# Editing a minibinder against an Acinetobacter Knr4/Smi1-like protein

The target, a Knr4/Smi1-like domain-containing protein from Acinetobacter: MPYQNLNIMYDFGPIDVEVIENFEQDKKINFPLSYKNLMTCHNGVQFIENSFEYSDSNNEIGESSIGFCCFGKELGGDHIENCQDQDIYGQDRIVIFGLNGCGDYIGFDYRSDVNNPKVVLMYHDQYIKDQHGQPKLKLVEVSDSFDNFLSLLR

The starting minibinder, 87 residues long: GKPAVVLTKPEPEGEVYVTIYSEKDGEPQFDVYKIDYKVPKGRKRLSEEEHKEVISKLPEDVRKRFEFKPKKFSRGWEIVADDLELQ

In silico complex, binder last:
């Protein structure tokens, strides 16, 4: 288990995998296996190791936190169903699975591959324009897989 | 003191809860406090000023036990806590 060396501060406990599978069907994506296994056992998990470094758009080192969204309507959780505001993001095929402390989105980027997403950090308050002049939120790549993303947590 | 994790975010309807993850007698402690504070619907996070207001409304024993401090990140900040009853 790629997360076995991470320490859980809290979670909302186990859920039926069917809950996650229904979400995958609705979004027409496949979550990374390790994410699905993690959330099945530890819905909405908060690790003690909750910070990661990333290379920002200027090739400088940034630091962010992550709290995982939860499936269902858990009190105190960030409900994953409520985090999928594609009109606000200005682009499809990014599925949010976490938030940081200022409200930036951490997501699976399926734009190149519906089975093997990258992990991206999407800035909640910075827009750029696409090639047609339409606004979309600025994002940066954090890692090329969920498993690699977990290895960045400290 | 020993670090504790503090999560403060509004619910979709605007009500605010503070969740504190700490340790007591070697065992995990998980406490959720409903705060007499409300923000507009749909807000995902509090401002730093709103956070200070919310923390000030925690019970006195909680506010005496924990030292709450901002932690800066590249694009924002979070509130962290030190448990003053632990070393």
């Amino acid at each position: 288990m790629p997360y076995q060396n991470l320490n859980i501060m809290y979670d909302f406990g186990p859920i039926d995998v069917e809950v996650i599978e229904n979400f995958e069907q609705d979004k027409k994506i496949n979550f990374p296996l390790s994410y699905k296994n993690l959330m099945t056992c530890h819905n909405g998990v908060q690790f003690i190791e909750n910070s990661f470094e990333y290379s920002d758009s200027n090739n400088e080192i940034g630091e962010s936190s992550i709290g995982f969204c939860c499936f269902g309507k858990e009190l105190g959780g960030d409900h994953i169903e409520n985090c999928q505001d594609q009109d606000i993001y200005g682009q499809d095929r990014i599925v949010i699975f976490g938030l940081n402390g200022c409200g930036d989105y951490i997501g699976f980027d399926y734009r190149s591959d519906v089975n093997n997403p990258k992990v991206v950090l999407m800035y909640h308050d910075q827009y750029i324009k696409d090639q047609h002049g339409q606004p979309k939120l600025k994002l940066v790549e954090v890692s090329d897989s969920f498993d690699n993303f977990l290895s960045l947590l400290r | 003191g020993k670090p504790a994790v503090v999560l403060t975010k509004p619910e979709p309807e605007g009500e605010v809860y503070v969740t504190i993850y700490s340790e007591k007698d070697g065992e995990p402690q998980f406490d959720v406090y409903k705060i007499d504070y409300k923000v507009p619907k749909g807000r995902k996070r509090l401002s730093e000023e709103e956070h200070k207001e919310v923390i000030s409304k925690l019970p006195e024993d909680v506010r005496k036990r924990f030292e709450f401090k901002p932690k800066k990140f590249s694009r924002g900040w979070e509130i962290v806590a030190d448990d003053l009853e632990l070393q």

The site includes the target's I61–S65 strand, its N100–Y105 stretch, and loops bearing M9, Y10, D78 and Y123–Q126. It offers exposed backbone, hydrophobic patches and several acidic side chains. All structures and outcomes here come from computation, with nothing measured in the laboratory. Each round edits the running best and is compared with it.

## Round 1: K9→Y

What happens when tyrosine replaces lysine on the binder's first strand?

The computed outcome is about the same, and the starting design stays. K9 forms a salt bridge with target D78, whereas tyrosine only grazes it. This charge pair appears dispensable.

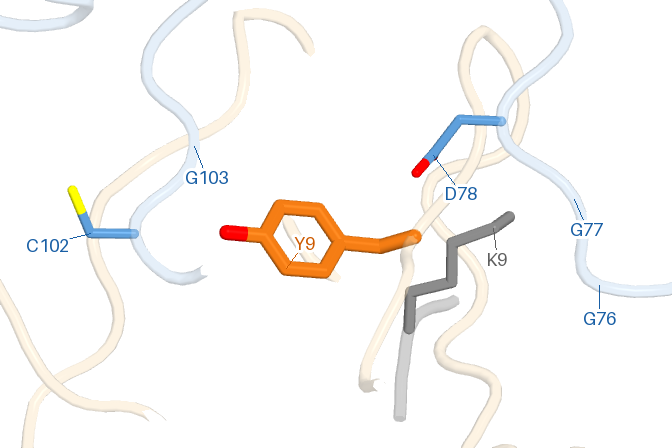
K9→Y beside target G76, G77, D78 and C102, with the old side chain gray, the new one orange and target residues blue. The close-ups each come from a single predicted structure, whose polar contacts are dashed; the text counts only contacts that most of the models share.

## Round 2: E11→A + F73→L

How does the binder fare with alanine on strand 1 and leucine on strand 4?

It performs about equally in silico, so neither edit is kept. A11 gives up a faint contact with target G77. Like phenylalanine, L73 rests against target E63 and S64, but it trades S65 for C102. Binder K71 gains a hydrogen bond to target S51, while binder F30 leaves target Y10. An aromatic ring seems optional at 73.

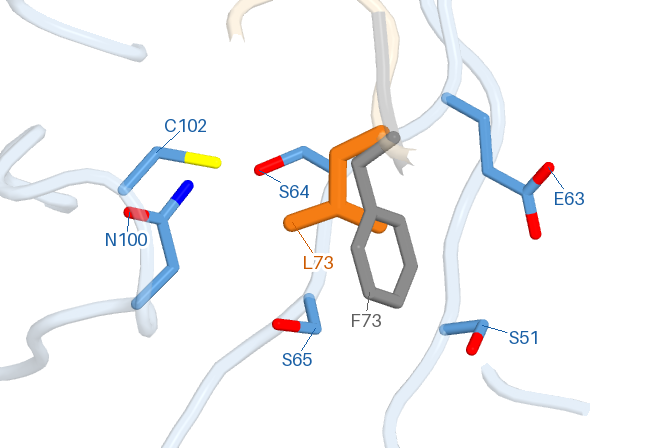
F73→L with target S51, E63, S64, S65 and C102.

## Round 3: L7→M + G76→A

What comes of methionine on strand 1 and an added methyl group on strand 5?

The pair is expected to help and becomes the running best. M7 loses leucine's light touch on target Q46. A76 sits against target N100 and G101, where glycine only brushed C102. Binder V32 gains contact with target L75, and binder K44 with target D85 and L99, although binder S74 and E78 lose some packing. Neither edit can be credited separately.

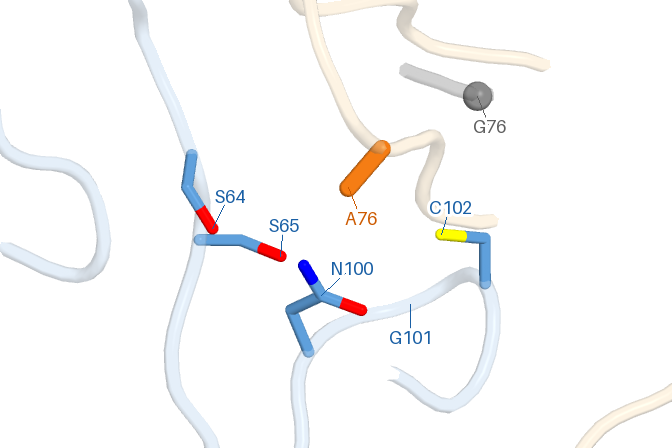
Binder G76→A with target S64, S65, N100, G101 and C102.

## Round 4: R45→E + S74→T

What if one binder loop reverses a charge and another takes threonine?

The variant underperforms by a wide margin in silico and is dropped. R45 had paired with target D78 and lain against L99 and G101–G103, while binder S74 hydrogen-bonded to the backbone of target E63. The variant cannot be placed reliably, so its contacts are unknown. Repulsion between glutamate and the acidic site is a plausible cause.

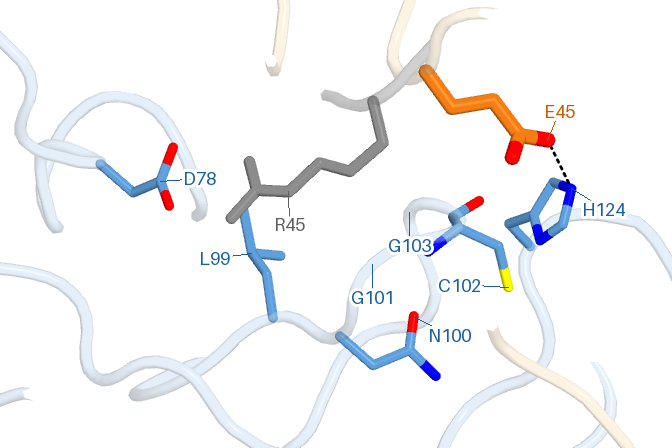
R45→E with target D78, L99, G101, C102 and G103.

## Round 5: W77→F

Does a smaller aromatic ring on strand 5 make a difference?

It is computed to be neutral, and tryptophan stays. Either ring only skims target G101 and C102, which may explain the tolerance. Binder R75 adds backbone hydrogen bonds to target S64 and N100 without evident benefit.

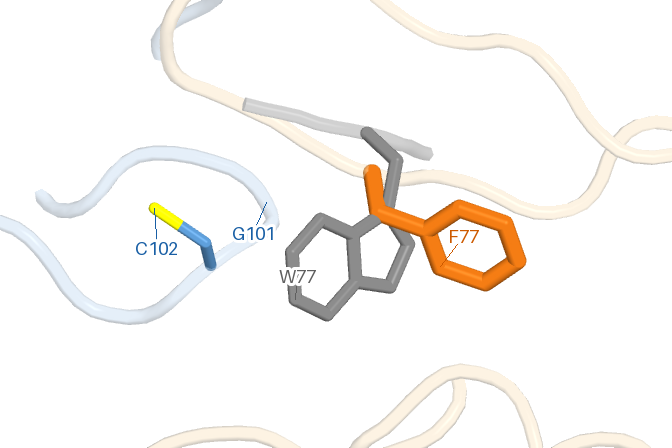
W77→F beside target G101 and C102.

## Round 6: E78→R

How does arginine do in place of glutamate on strand 5?

The edit is computed to be highly unfavorable and is discarded. E78 had hydrogen-bonded to target S65 and the backbone of target G101; with arginine, no dependable arrangement of the complex emerges. A carboxylate accepts hydrogen bonds, whereas the longer arginine donates them, so it probably cannot serve the same partners.

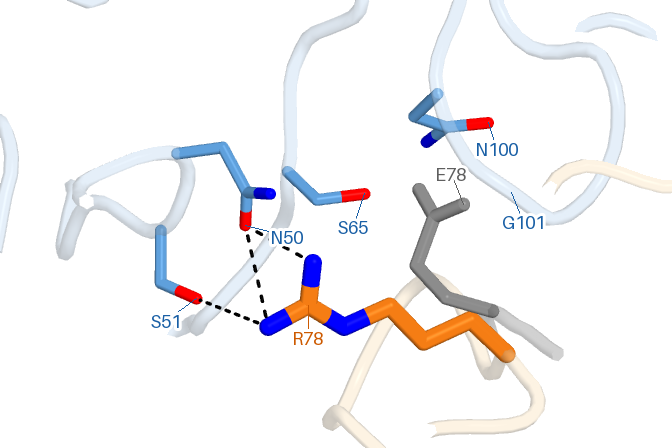
E78→R with target N50, S51, S65, N100 and G101.

## Round 7: F73→M + R75→W

What follows from methionine on strand 4 and tryptophan in the next loop?

Together they are expected to hurt greatly, and the running best stands. F73 had covered target S51 and E63–S65, of which methionine retains only E63. W75 lies against target Y123 and Q126 but lacks arginine's salt bridges to target D104 and D125 and its hydrogen bonds to E63 and H124. The binder shifts, and its K44 and R45 lose salt bridges too. Lost charge pairing and reduced packing may both contribute.

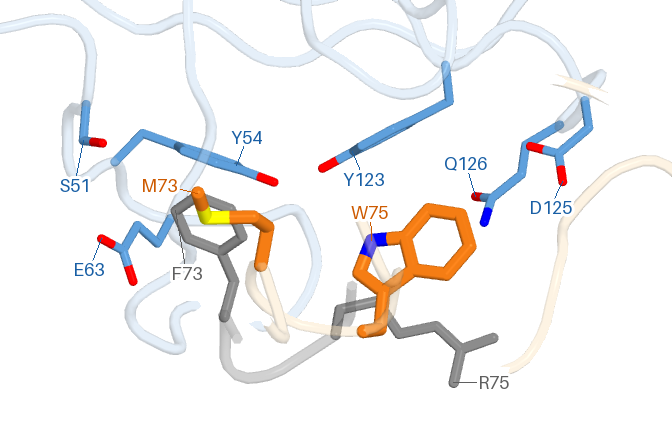
F73→M + R75→W with target S51, E63, Y123, D125 and Q126, the old binder overlaid on the new pose.

## Round 8: F73→S

And if that strand 4 position alone becomes small and polar?

Serine underperforms in silico, so phenylalanine remains. S73 touches target E63 and hydrogen-bonds to its backbone, but gives up target S51, S64 and S65. Binder S74 loses its backbone pairing with target E63, while binder K71 gains a hydrogen bond to target S51. The new polar contacts apparently cannot replace a broad hydrophobic side chain.

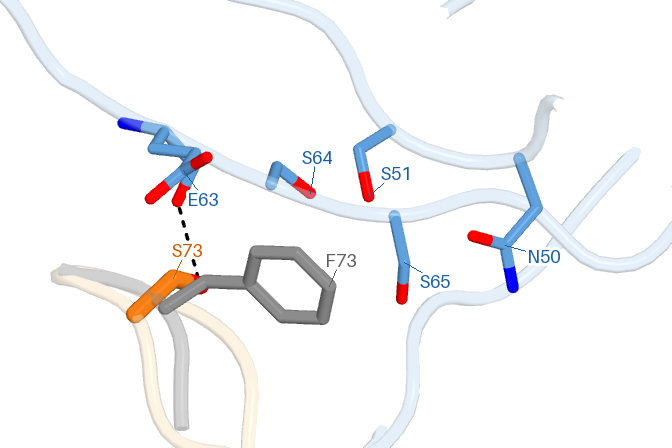
F73→S with target S51, E63, S64 and S65.

## Round 9: T19→L + G42→N

What is the effect of leucine on strand 2 plus asparagine in a loop?

The combination is computed to be strongly unfavorable and is set aside. T19 had only grazed target G76, and G42 target I88 and Y105, and the variant has no trustworthy placement. Such faint contacts do not explain the loss, though the loop may need glycine's backbone freedom.

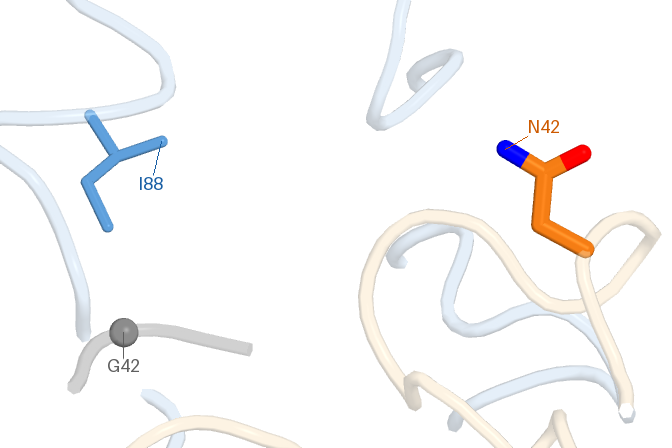
G42→N near target I88, the variant overlaid on the earlier design's pose.

## Round 10: K34→H

Does exchanging lysine for histidine on strand 3 matter?

It is expected to hurt and is not kept. Neither side chain makes lasting contact with the target, and binder R75 even gains a backbone hydrogen bond to target N100. The contacts leave this result unexplained.

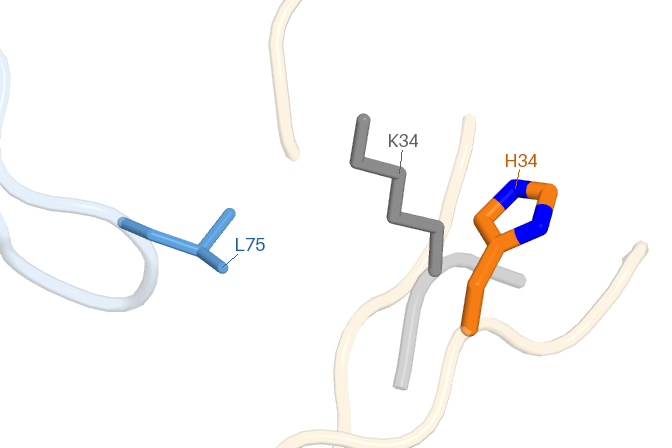
K34→H with target L75.

## Round 11: R45→K + E78→K

How do lysines fare at loop position 45 and on strand 5?

They underperform severely in silico and are dropped. With no reliable model of the complex, it is unclear what becomes of R45's salt bridge to target D78 or E78's hydrogen bonds to target S65 and G101. Given round 6, a positive side chain at 78 could suffice for the loss, leaving the effect of R45→K unknown.

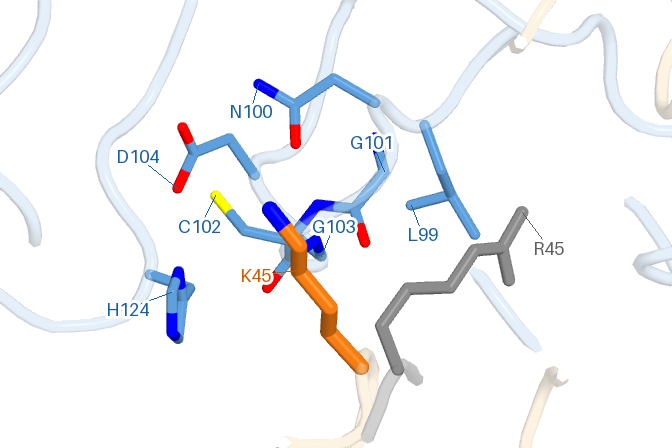
R45→K with target L99–D104 and H124, the variant overlaid on the earlier design's pose.

## Round 12: P40→E + A76→G

What if a loop proline becomes glutamate while strand 5 regains its glycine?

This design far outperforms the running best in silico and replaces it. Position 40 has no steady target contact before or after, and binder G76 exchanges alanine's packing on target N100 and G101 for a light touch on C102. The binder repositions: its Y21, P28 and F30 meet target Q46, Y10 and G76 respectively, its Y17 and V32 leave target L75, and its K44 loses a hydrogen bond to target N82. The gain may come from this new seating, but neither edit is isolated.

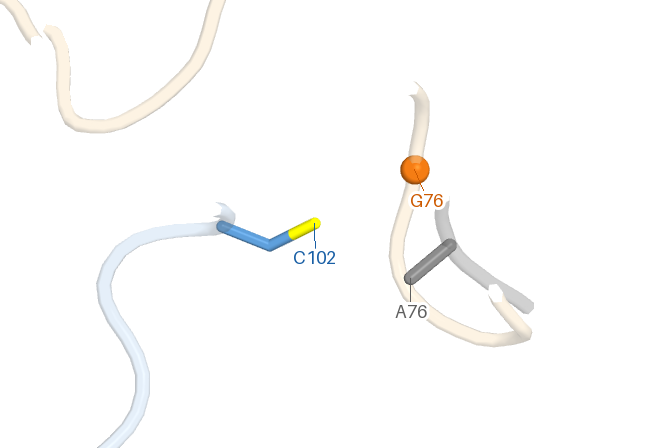
A76→G near target C102, the old binder overlaid on the new pose.

## Round 13: K44→Y + F73→K

Where do a loop tyrosine and a strand 4 lysine leave the design?

They are expected to hurt substantially, and neither is kept. Y44 trades lysine's contact with target H124 for L99, Y105 and a hydrogen bond to the N82 backbone. K73 still lies along target E63–S65, adding a salt bridge to E63 and a hydrogen bond to S51. However, the binder shifts. Its A4 and V6 gain contacts, while its V5, K9 and Y21 lose theirs with target M9, D78 and Q46. The local gains may come at the expense of overall fit.

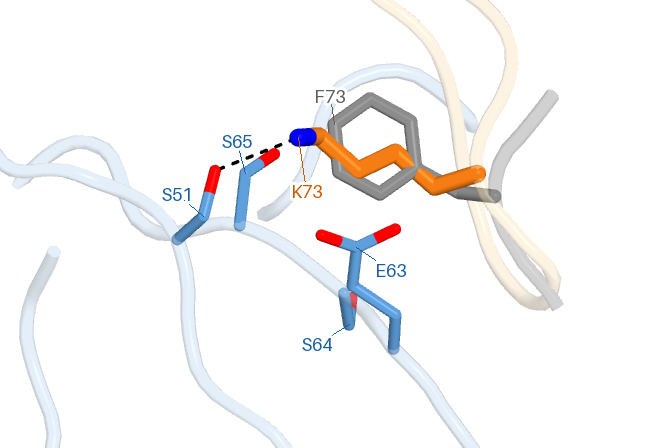
F73→K with target S51, E63, S64 and S65.

## Round 14: F30→R

How does arginine compare with phenylalanine on strand 3?

It is computed to be favorable and joins the running best. R30 preserves the ring's contacts with target Y10 and G76, reaches target F12, and hydrogen-bonds to the backbone of target G76. Arginine probably suits this spot because its long chain can lie against aromatic rings while its tip donates to a backbone carbonyl.

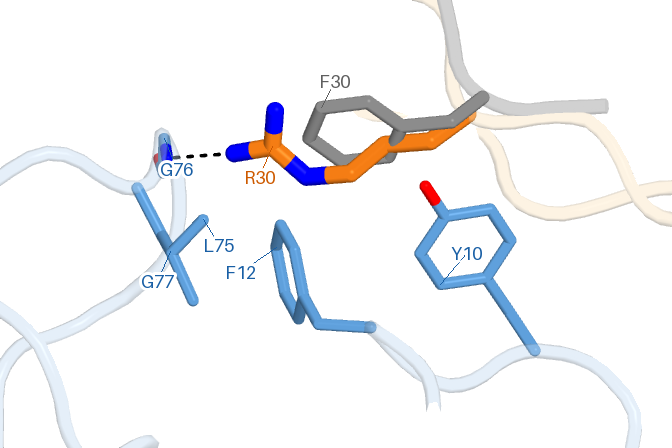
F30→R with target Y10, F12, L75, G76 and G77.

## Round 15: K44→L

What does leucine do at loop position 44?

It underperforms heavily in silico, so lysine stays. L44 keeps the contact with target H124 and adds G103. Binder V5 moves from target M9 to Q46, and binder Y21 picks up target M9. These changes hardly explain so large a loss. Both leucine and the earlier tyrosine remove a positive charge, so attraction to the acidic target may matter here.

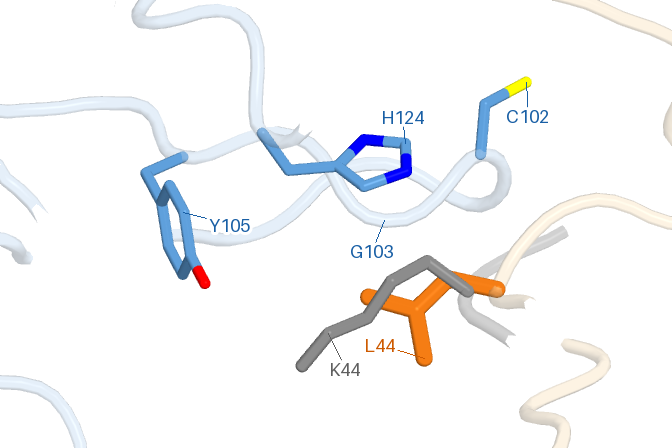
K44→L with target C102, G103, Y105 and H124.

## Round 16: M7→F + S74→T

What about phenylalanine on strand 1 with threonine at loop position 74?

No real change is expected, and the running best holds. F7 settles against target I66, G67 and G101, where methionine only brushed N100 and G101. T74 keeps serine's contact with target G62 and its hydrogen bonds to the E63 backbone. Threonine's apparent tolerance points toward R45→E as the problem in round 4, though the surrounding design differs.

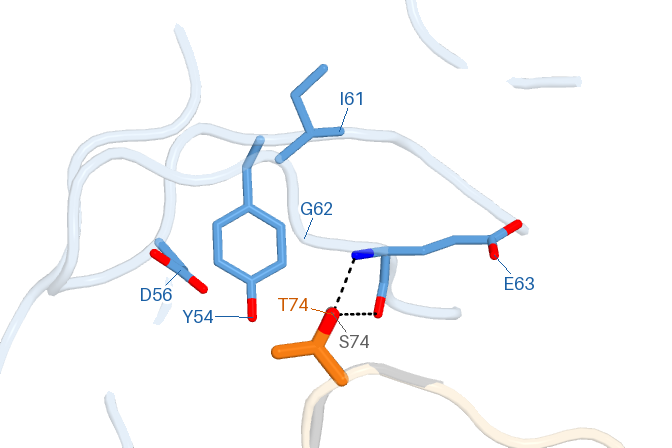
S74→T with target Y54, I61, G62 and E63.

## The overall best design

The best design comes from round 14, carries L7→M + F30→R + P40→E, and far outperforms the start in silico, with a confidently predicted interface.

Its sequence: GKPAVVMTKPEPEGEVYVTIYSEKDGEPQRDVYKIDYKVEKGRKRLSEEEHKEVISKLPEDVRKRFEFKPKKFSRGWEIVADDLELQ

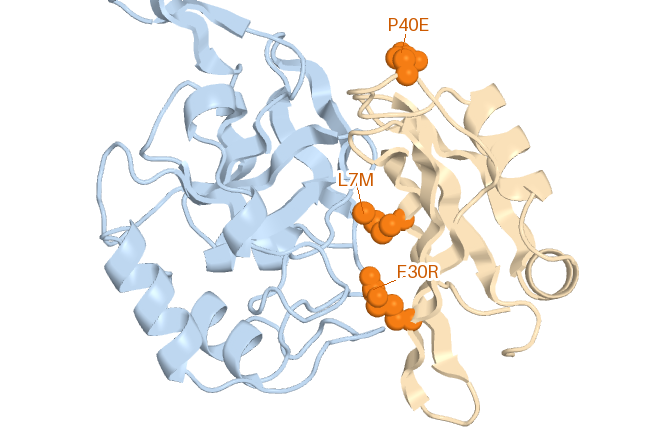
The whole final complex, with the target pale blue, the binder pale orange and side chains that differ from the start as orange spheres.

## What this target wants from a binder

The predictions favor an interface built around binder positions 73–78. A sizeable hydrophobic side chain at 73, phenylalanine or apparently leucine, covers the target strand around E63 and S64. Serine, or probably threonine, at 74 hydrogen-bonds to that strand's backbone. Arginine at 75 pairs with target D104 and D125, and glutamate at 78 hydrogen-bonds to target S65 and G101.

Around this core, they favor positive charge at binder 44 and 45, which lie against target H124, with R45 bridging to target D125. Binder V5, Y21 and P28 supply packing on the target's M9–Y10 patch, where arginine at 30 is the only improvement traced to a single edit. Positions 9 and 77 look more forgiving.

The predictions argue against a positive side chain at 78, serine at 73 and leucine at 44. On the weaker evidence of paired edits, they also disfavor an acid at 45 and tryptophan at 75. Extra contacts alone are a poor guide, and even a residue with no steady target contact, such as binder K34, can be costly to replace.